Biochemist: The target is a helix-turn-helix transcriptional regulator from Leuconostoc: MSENITLDDIATALNASKKTLNPAFKREYKITITQFIRQTKIDTAKELLIASNLTLLEISNLLSFSTASYFVKTFKEITGITPNHFRQHFFDEELHL

The starting binder is an antibody Fv: VH: QVQLQESGPGLVKPSETLSLTCTVSGFSVSSGFWHWVRQAPGKGLEWLGVILNFGITWYNTPFTSRLTISVDTSKNQFSLKLSSVTAADTAVYYCARLRLRGETHWGQGTLVTVSS VL: EIVLTQSPDFQSVTPKEKVTITCRASQSSSDGVHWYQQKPDQSPKLLIKHTSKLESGIPSRFSGSGSGTDFTLTINSLEAEDAATYYCQQIYGLSLTFGQGTKLEIK

Backbone model:
Amino acid sequence: MSENITLDDIATALNASKKTLNPAFKREYKITITQFIRQTKIDTAKELLIASNLTLLEISNLLSFSTASYFVKTFKEITGITPNHFRQHFFDEELHL
Amino acid sequence: QVQLQESGPGLVKPSETLSLTCTVSGFSVSSGFWHWVRQAPGKGLEWLGVILNFGITWYNTPFTSRLTISVDTSKNQFSLKLSSVTAADTAVYYCARLRLRGETHWGQGTLVTVSS
Amino acid sequence: EIVLTQSPDFQSVTPKEKVTITCRASQSSSDGVHWYQQKPDQSPKLLIKHTSKLESGIPSRFSGSGSGTDFTLTINSLEAEDAATYYCQQIYGLSLTFGQGTKLEIK
Repeated sequence: MSENITLDDIATALNASKKTLNPAFKREYKITITQFIRQTKIDTAKELLIASNLTLLEISNLLSFSTASYFVKTFKEITGITPNHFRQHFFDEELHL
Repeated sequence: QVQLQESGPGLVKPSETLSLTCTVSGFSVSSGFWHWVRQAPGKGLEWLGVILNFGITWYNTPFTSRLTISVDTSKNQFSLKLSSVTAADTAVYYCARLRLRGETHWGQGTLVTVSS
Repeated sequence: EIVLTQSPDFQSVTPKEKVTITCRASQSSSDGVHWYQQKPDQSPKLLIKHTSKLESGIPSRFSGSGSGTDFTLTINSLEAEDAATYYCQQIYGLSLTFGQGTKLEIK
């Protein structure tokens, strides 16, 4: 089963409104809730790339990105490399290539 | 150093819910990819399911109607619930972190017997 | 459905003998298979990942090979501590599958 992780999900878990949650969260953690959700999705994507052989499309859908292209763009923006390069690099490191 | 330890009742009555907890040490349970695997006495390993970040779960097909895997980040634990058990669910239950790439870790296993 | 079929189910073997265990997958994977050893009353122990990559601390008498859907675990010169059950394992997507196991006993 796939789950969509959104700002609504975070607000629900904390029993708070999004308008109240964003400013308080930024004061505490130095980033917005939206930025935190993006980072969390990309951290999850890294683990999916390592721990599974899901395709980029499947990962994008599982993490509720609007498109696979947006997933790839976001991943590269945060990590500095594409998802395919990340997967290949980790695989090469594990095999000592 | 990552360590996993199963805990829960060793005896469960038929038709009731089997409930187990895995305590994770040395690593955050929030990182995901926590598995349950079981082994009936004298039988092979059977994968039950996995939980990822934020409650994303994936269950082995025979168990989709009976199995729930969940995470408690405050206790650094993840849990298994298997409903409507029968004698066929008697097994050693392992929690594990299993990944296609990267390190793997297994708990010690805990025997659960389903009996009146 | 992904199925891994091991052969044989059981083998009684003489020390120092070469032992071969096979695993046939119902689907090919570029990631190959992993091999586990399980001794009585113990958790499974990873021996080999990605068909042929020997895990750190595993004796060099263990090796793995294969491609496509056919894979082999080899124990070259069996030792008494190798008496165990061996499982091949594959990941496809998020799902795991284990072979039914091969039990080795020492004569």

Where do they meet?

Structural biologist: Mainly along the target helix from Thr40 to Ala51, the following loop through Leu54, and helical residues from Arg87 to Leu95. Both the structures and the binding effects I describe are computed, not measured. Numbering is sequential along each chain. Antibody residues carry VH or VL, and all others belong to the target.

Biochemist: What does VH T104Q do?

Structural biologist: VH Thr104, in CDR-H3, has no persistent contact with the target. The substitution is predicted to impair binding, so the starting design remains the current lead. Glutamine makes no lasting contact either. Elsewhere, VL Ser29 gains a hydrogen bond to target Asn53 and VL Leu94 meets Leu48, so the contacts don't explain the loss.

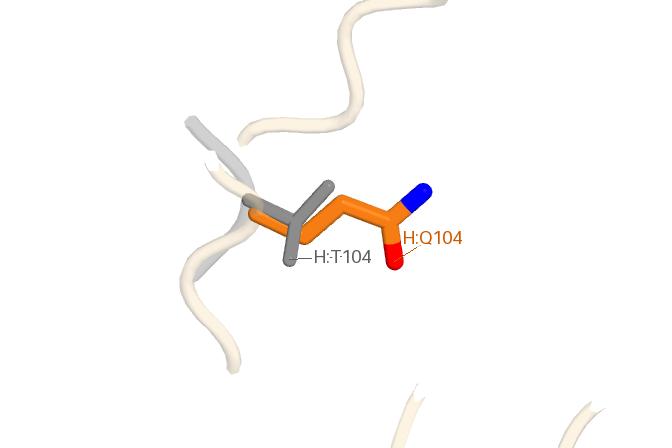
VH T104Q, with the old side chain gray and the new one orange; target residues, blue in close-ups, are too distant to appear here. Each close-up shows one of several predicted models, with close polar atoms joined by dashes; some don't hold up in repeat predictions, and the text doesn't count them.

Biochemist: And VL I91H, in CDR-L3?

Structural biologist: VL Ile91 hydrogen-bonds to target Asn53 through its backbone. Computed binding goes up, and this variant becomes the current lead. Histidine keeps the same bond and adds no contact. It may support the loop's conformation better, but that is an inference.

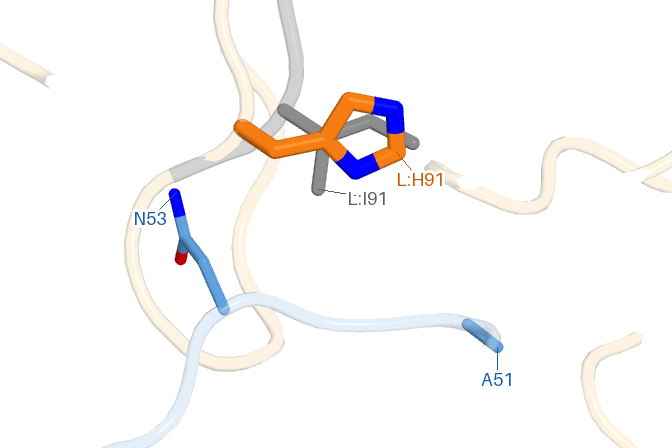
VL I91H beside target Ala51 and Asn53.

Biochemist: How does VH R99Y compare with that lead?

Structural biologist: VH Arg99, in CDR-H3, forms a salt bridge with target Glu47 and rests against Ala51. Predicted binding is about the same, so arginine stays. Tyrosine hydrogen-bonds to Glu47 and contacts Ile50 and Ala51. Its neighbors give up some contact with that pair, while CDR-H2 contacts shift near the target's N-terminus. The gains and losses may cancel.

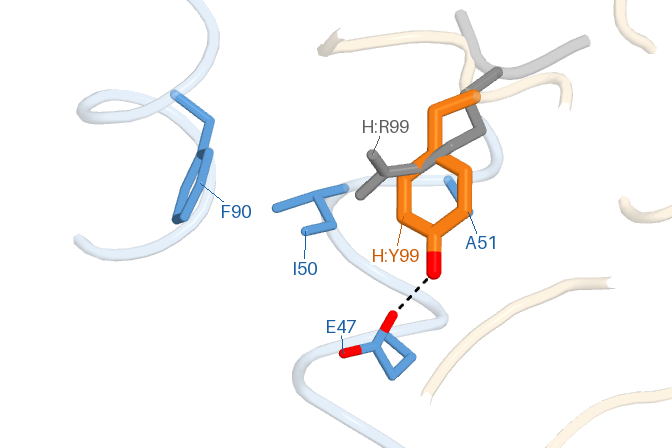
VH R99Y with target Glu47, Ile50, Ala51 and Phe90.

Biochemist: What about VH L100I, next door?

Structural biologist: VH Leu100 lies against target Ala51, Ser52 and Asn53, with a backbone-to-backbone hydrogen bond to Ala51. The result is a large predicted loss. Isoleucine retains all those contacts, so they offer no explanation. Perhaps branching close to the backbone fits this spot less comfortably than leucine's shape.

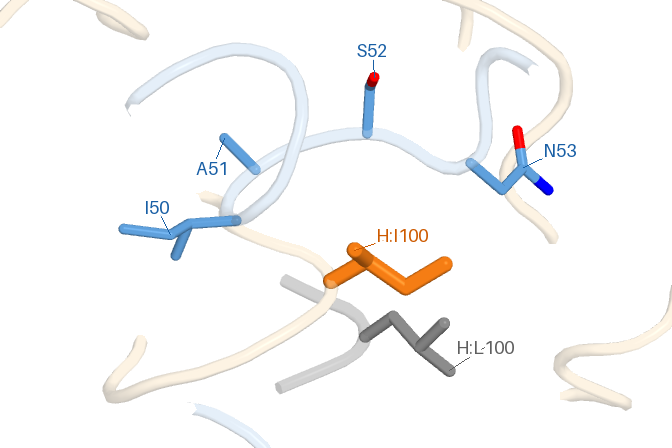
VH L100I against target Ile50 through Asn53.

Biochemist: And VH L100R?

Structural biologist: This replaces the same leucine over target Ala51 to Asn53, and the variant is predicted to bind far worse. The complex has no reliable modeled arrangement, so I can't assign new contacts. A long, charged side chain plausibly suits this close-fitting position poorly.

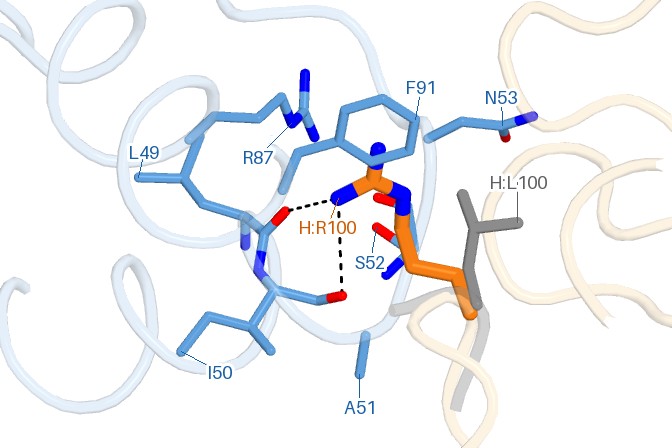
VH L100R with target Leu49 through Asn53, Arg87 and Phe91.

Biochemist: What happens with VH G102L?

Structural biologist: The backbone of VH Gly102, also in CDR-H3, hydrogen-bonds to target Glu94. Computed binding goes down. Leucine reaches Ile50, but the Glu94 bond disappears, and VH Arg101 loses its bond to the Leu49 backbone and its contact with Phe90. Making room for a side chain seems to disturb the loop.

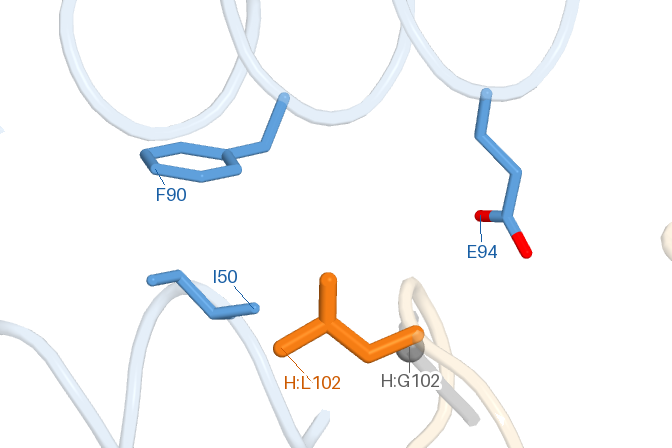
VH G102L near target Ile50, Phe90 and Glu94.

Biochemist: How about VL G93E?

Structural biologist: VL Gly93, in CDR-L3, makes a backbone hydrogen bond to target Asn53. Glutamate is computed to be strongly unfavorable. It finds no stable contact, and the bond from VL His91 to Asn53 goes too. The loop probably needs glycine's small size or backbone freedom to hold that asparagine.

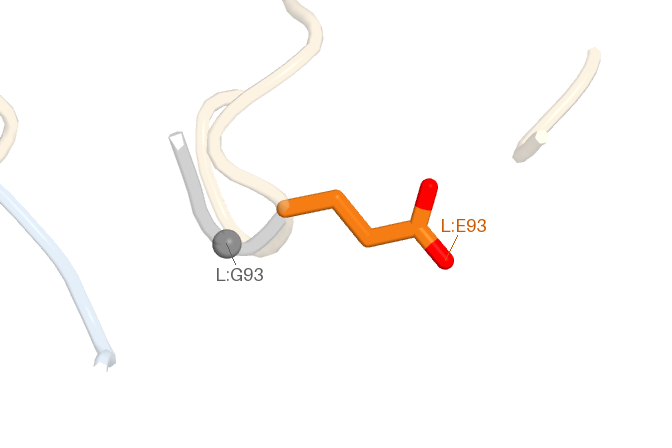
VL G93E, with the old binder overlaid on the new pose and no target residue near enough to draw.

Biochemist: Back in CDR-H3, what does VH L100Y give?

Structural biologist: Again the original leucine covers target Ala51 to Asn53, and computed binding drops sharply. Tyrosine preserves those contacts and VL Asp31 adds packing against Asn53, but VH Arg101 loses a hydrogen bond to the Ile50 backbone. Taken with isoleucine and arginine, this suggests that leucine's particular shape matters more than hydrophobicity alone.

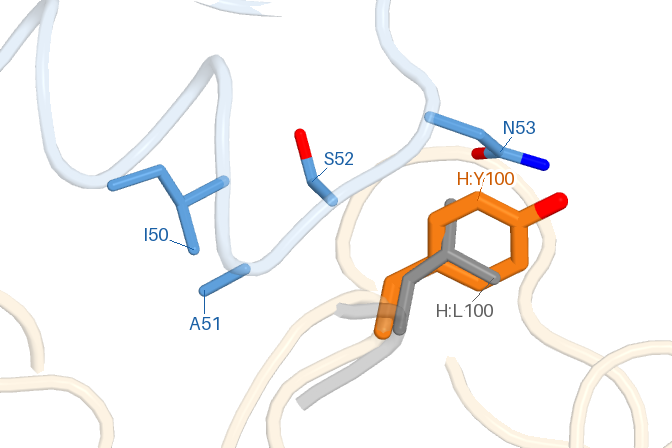
VH L100Y alongside target Ile50 through Asn53.

Biochemist: And VH R99H?

Structural biologist: The arginine pairs with target Glu47 and touches Ala51. Predicted binding holds level, and the lead is unchanged. Like tyrosine, histidine hydrogen-bonds to Glu47 and lies against Ile50 and Ala51, while VH Leu100 loses its Ala51 packing and VH Arg101 a bond to Ile50. Apparently a polar ring can stand in for the salt bridge.

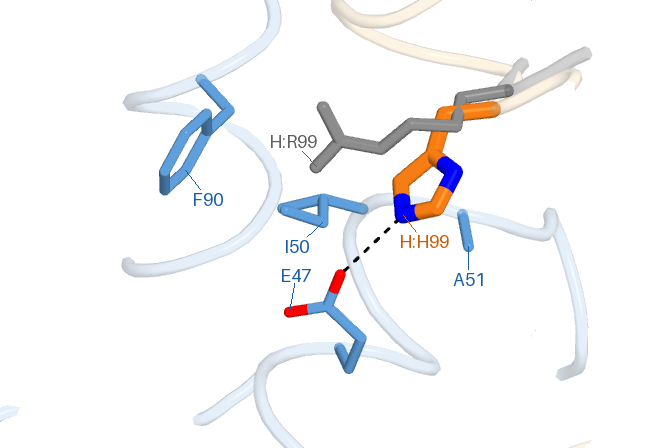
VH R99H among target Glu47, Ile50, Ala51 and Phe90.

Biochemist: What is the effect of VL G93I?

Structural biologist: It removes the glycine whose backbone bonds to target Asn53, and is predicted to impair binding severely. The binder's placement is too uncertain to describe contacts. Since charged and hydrophobic replacements both fare badly, the likely problem is having a sizable side chain here at all.

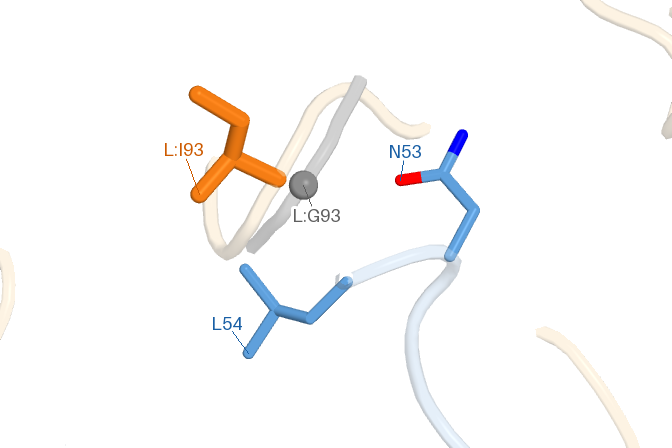
VL G93I near target Asn53 and Leu54.

Biochemist: Turning to CDR-H2, what about VH N53Q?

Structural biologist: In the current lead, VH Asn53 sits against target Thr44. There is no appreciable predicted change, so the substitution isn't kept. Glutamine adds hydrogen bonds to the side chain and backbone of Thr44, but VH Phe54 leaves Ile5 and VL His50 leaves Phe91. Those losses, or the cost of taking polar groups out of water, may offset the new bonds.

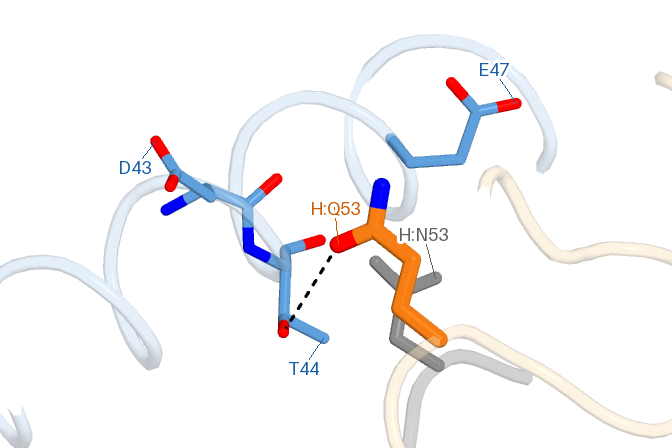
VH N53Q with target Asp43, Thr44 and Glu47.

Biochemist: And VH N53R?

Structural biologist: Replacing that same asparagine at target Thr44 gives a predicted gain, and it joins VL I91H in the current lead. Arginine lies against Thr40, while VH Arg101 loses a bond to the Ile50 backbone. Longer reach may help, as may positive charge near Asp43 and Glu47, although no new salt bridge appears.

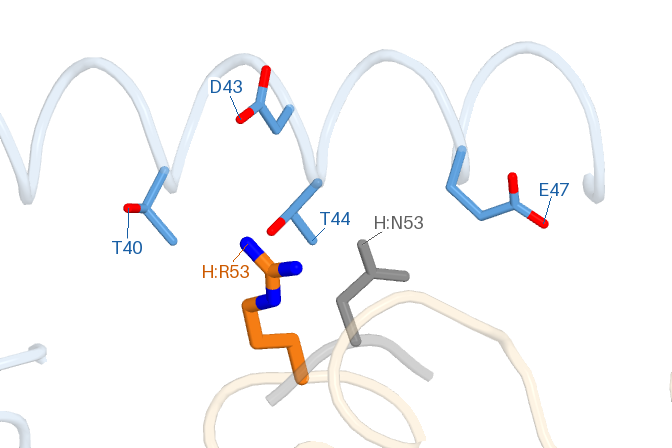
VH N53R with target Thr40, Asp43, Thr44 and Glu47.

Biochemist: What does VL Y92F do?

Structural biologist: VL Tyr92, in CDR-L3, only grazes target Asn53. Computed binding is essentially unchanged, and tyrosine stays. Phenylalanine makes equally marginal contact, suggesting that the hydroxyl contributes little.

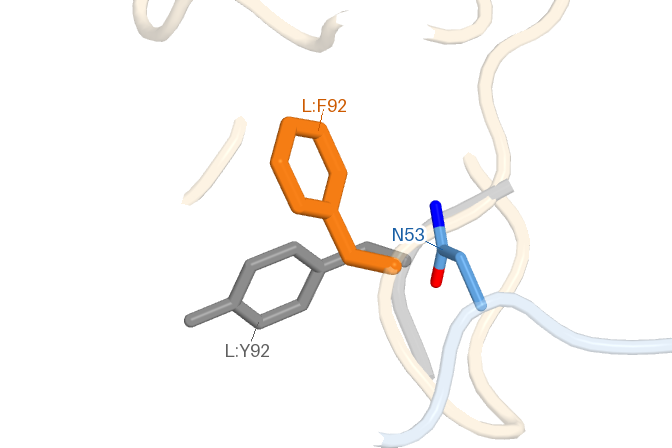
VL Y92F beside target Asn53.

Biochemist: How does VL H91Q fare?

Structural biologist: VL His91 holds target Asn53 through its backbone. This variant is predicted to bind worse. Glutamine keeps that bond and adds one to the Ala51 backbone, while VH Arg99 gains a salt bridge to Asp92 and VL Ser29 a bond to Asn53. However, VH Arg53 loses Thr40, VH Arg101 loses Phe91, and VH Gly102 loses Glu94. Histidine may seat the two chains on the target better than either glutamine or isoleucine.

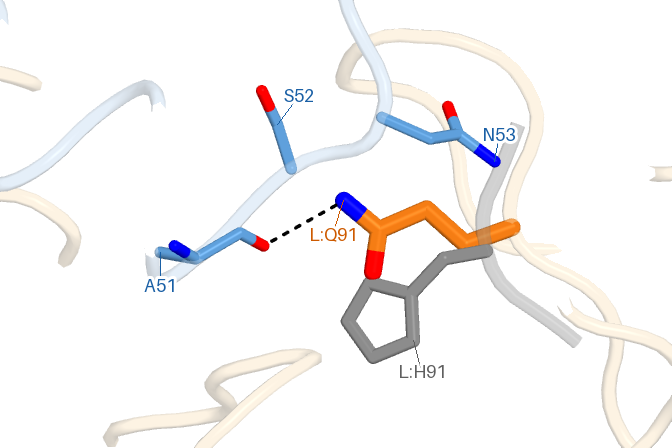
VL H91Q by target Ala51, Ser52 and Asn53.

Biochemist: And VH G102H?

Structural biologist: Here the glycine supplies the backbone bond to target Glu94. Computed binding goes down steeply. Like leucine, histidine trades that bond for contact with Ile50, and VH Arg101 parts from Phe90. CDR-H2 also loses contacts with Thr40 and Lys41, so bulk here may shift the binder more widely.

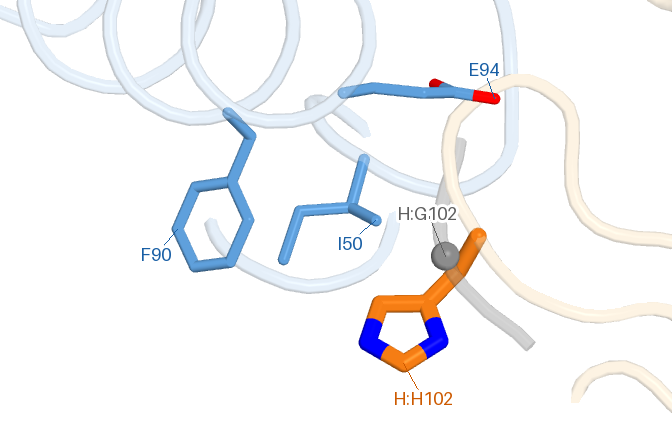
VH G102H with target Ile50, Phe90 and Glu94.

Biochemist: In CDR-H1, what about VH F33L?

Structural biologist: VH Phe33 presses against target Glu47, Leu48 and Ala51. Leucine is predicted to improve binding and is carried into the current lead. It touches just Glu47 and Leu48, but VH Arg53 now hydrogen-bonds to Thr44, and VL Lys53 contacts Glu94 and bonds to its backbone. A smaller hydrophobic side chain may let the surrounding interface settle closer.

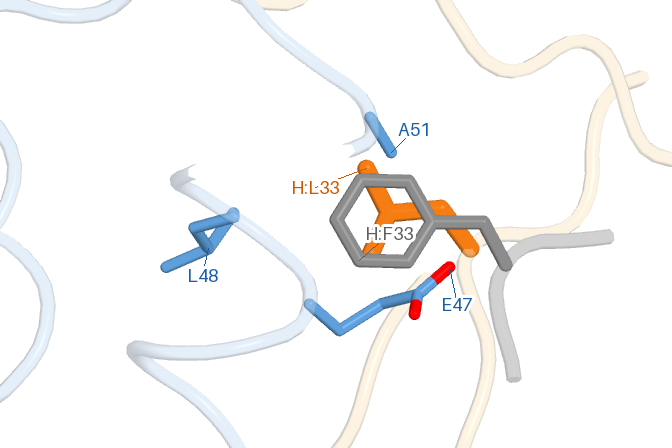
VH F33L against target Glu47, Leu48 and Ala51.

Biochemist: What happens with VH S31G?

Structural biologist: VH Ser31, in the same loop, just brushes target Glu47. The variant is predicted to bind about as well as the lead and isn't adopted. Glycine is similarly peripheral. VL Lys53 loses its Glu94 contacts, which suggests they are not decisive alone.

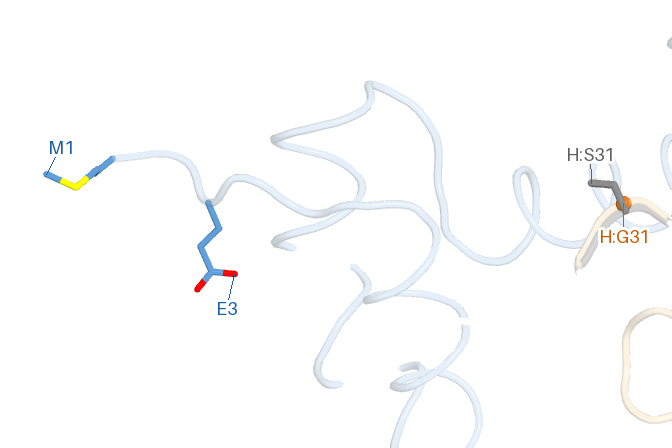
VH S31G with target Met1 and Glu3.

Biochemist: And VH G32A?

Structural biologist: VH Gly32 also has only glancing contact with target Glu47. The substitution is computed to be neutral, so glycine remains. Alanine scarcely engages Glu47 either, and VL Lys53 loses its packing against Glu94. There seems to be room for a methyl group, but little for it to do.

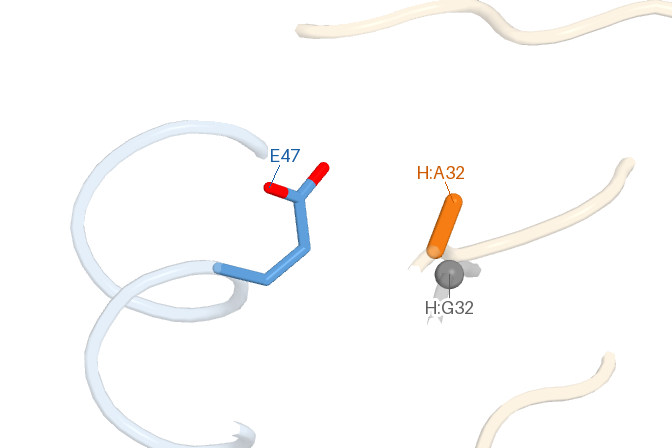
VH G32A beside target Glu47.

Biochemist: Which design ranks best overall?

Structural biologist: The one combining VH F33L/N53R with VL I91H. It is predicted to bind far better than the start, with a confidently modeled interface. Its sequence is: VH: QVQLQESGPGLVKPSETLSLTCTVSGFSVSSGLWHWVRQAPGKGLEWLGVILRFGITWYNTPFTSRLTISVDTSKNQFSLKLSSVTAADTAVYYCARLRLRGETHWGQGTLVTVSS VL: EIVLTQSPDFQSVTPKEKVTITCRASQSSSDGVHWYQQKPDQSPKLLIKHTSKLESGIPSRFSGSGSGTDFTLTINSLEAEDAATYYCQQHYGLSLTFGQGTKLEIK

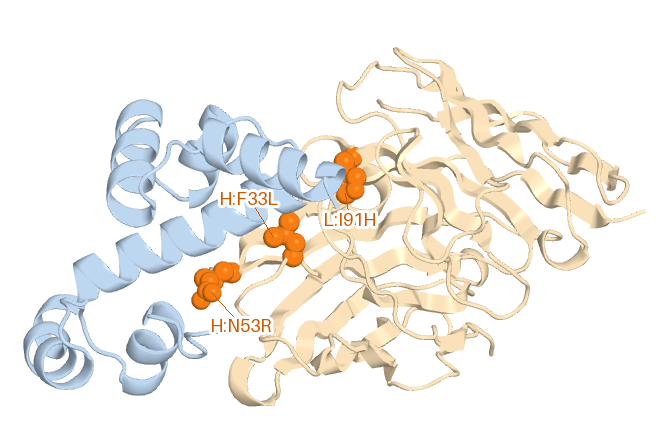
The whole final complex, with the target pale blue, the binder pale orange, and side chains that differ from the start as orange spheres.

Biochemist: So what does this target want from a binder?

Structural biologist: The predictions favor a CDR-H3 that grips the end of the target helix. VH Leu100 bonds to the Ala51 backbone, while VH Arg101 bonds to the backbones of Leu49, Ile50 and Ser52 and lies against Phe90 and Phe91. Basic residues meet the target's acids, with VH Arg97 and VH Arg99 at Glu47 and VL Lys49 at Glu94, although tyrosine or histidine serves about equally at VH 99.

Along the helix, they favor leucine over phenylalanine at VH 33 and arginine at VH 53, with hydrophobic CDR-H2 residues covering Leu48, Leu62 and Leu63. Target Asn53 is held by VL Asp31 and the CDR-L3 backbone, with histidine preferred at VL 91.

They argue against replacing VH Leu100, even with its isomer, against adding bulk at VH Gly102 or VL Gly93, and against glutamine at VL 91 or VH 104. Small changes at the rim make little predicted difference. On this surface, preserving shape and backbone hydrogen bonds appears to matter more than adding contacts.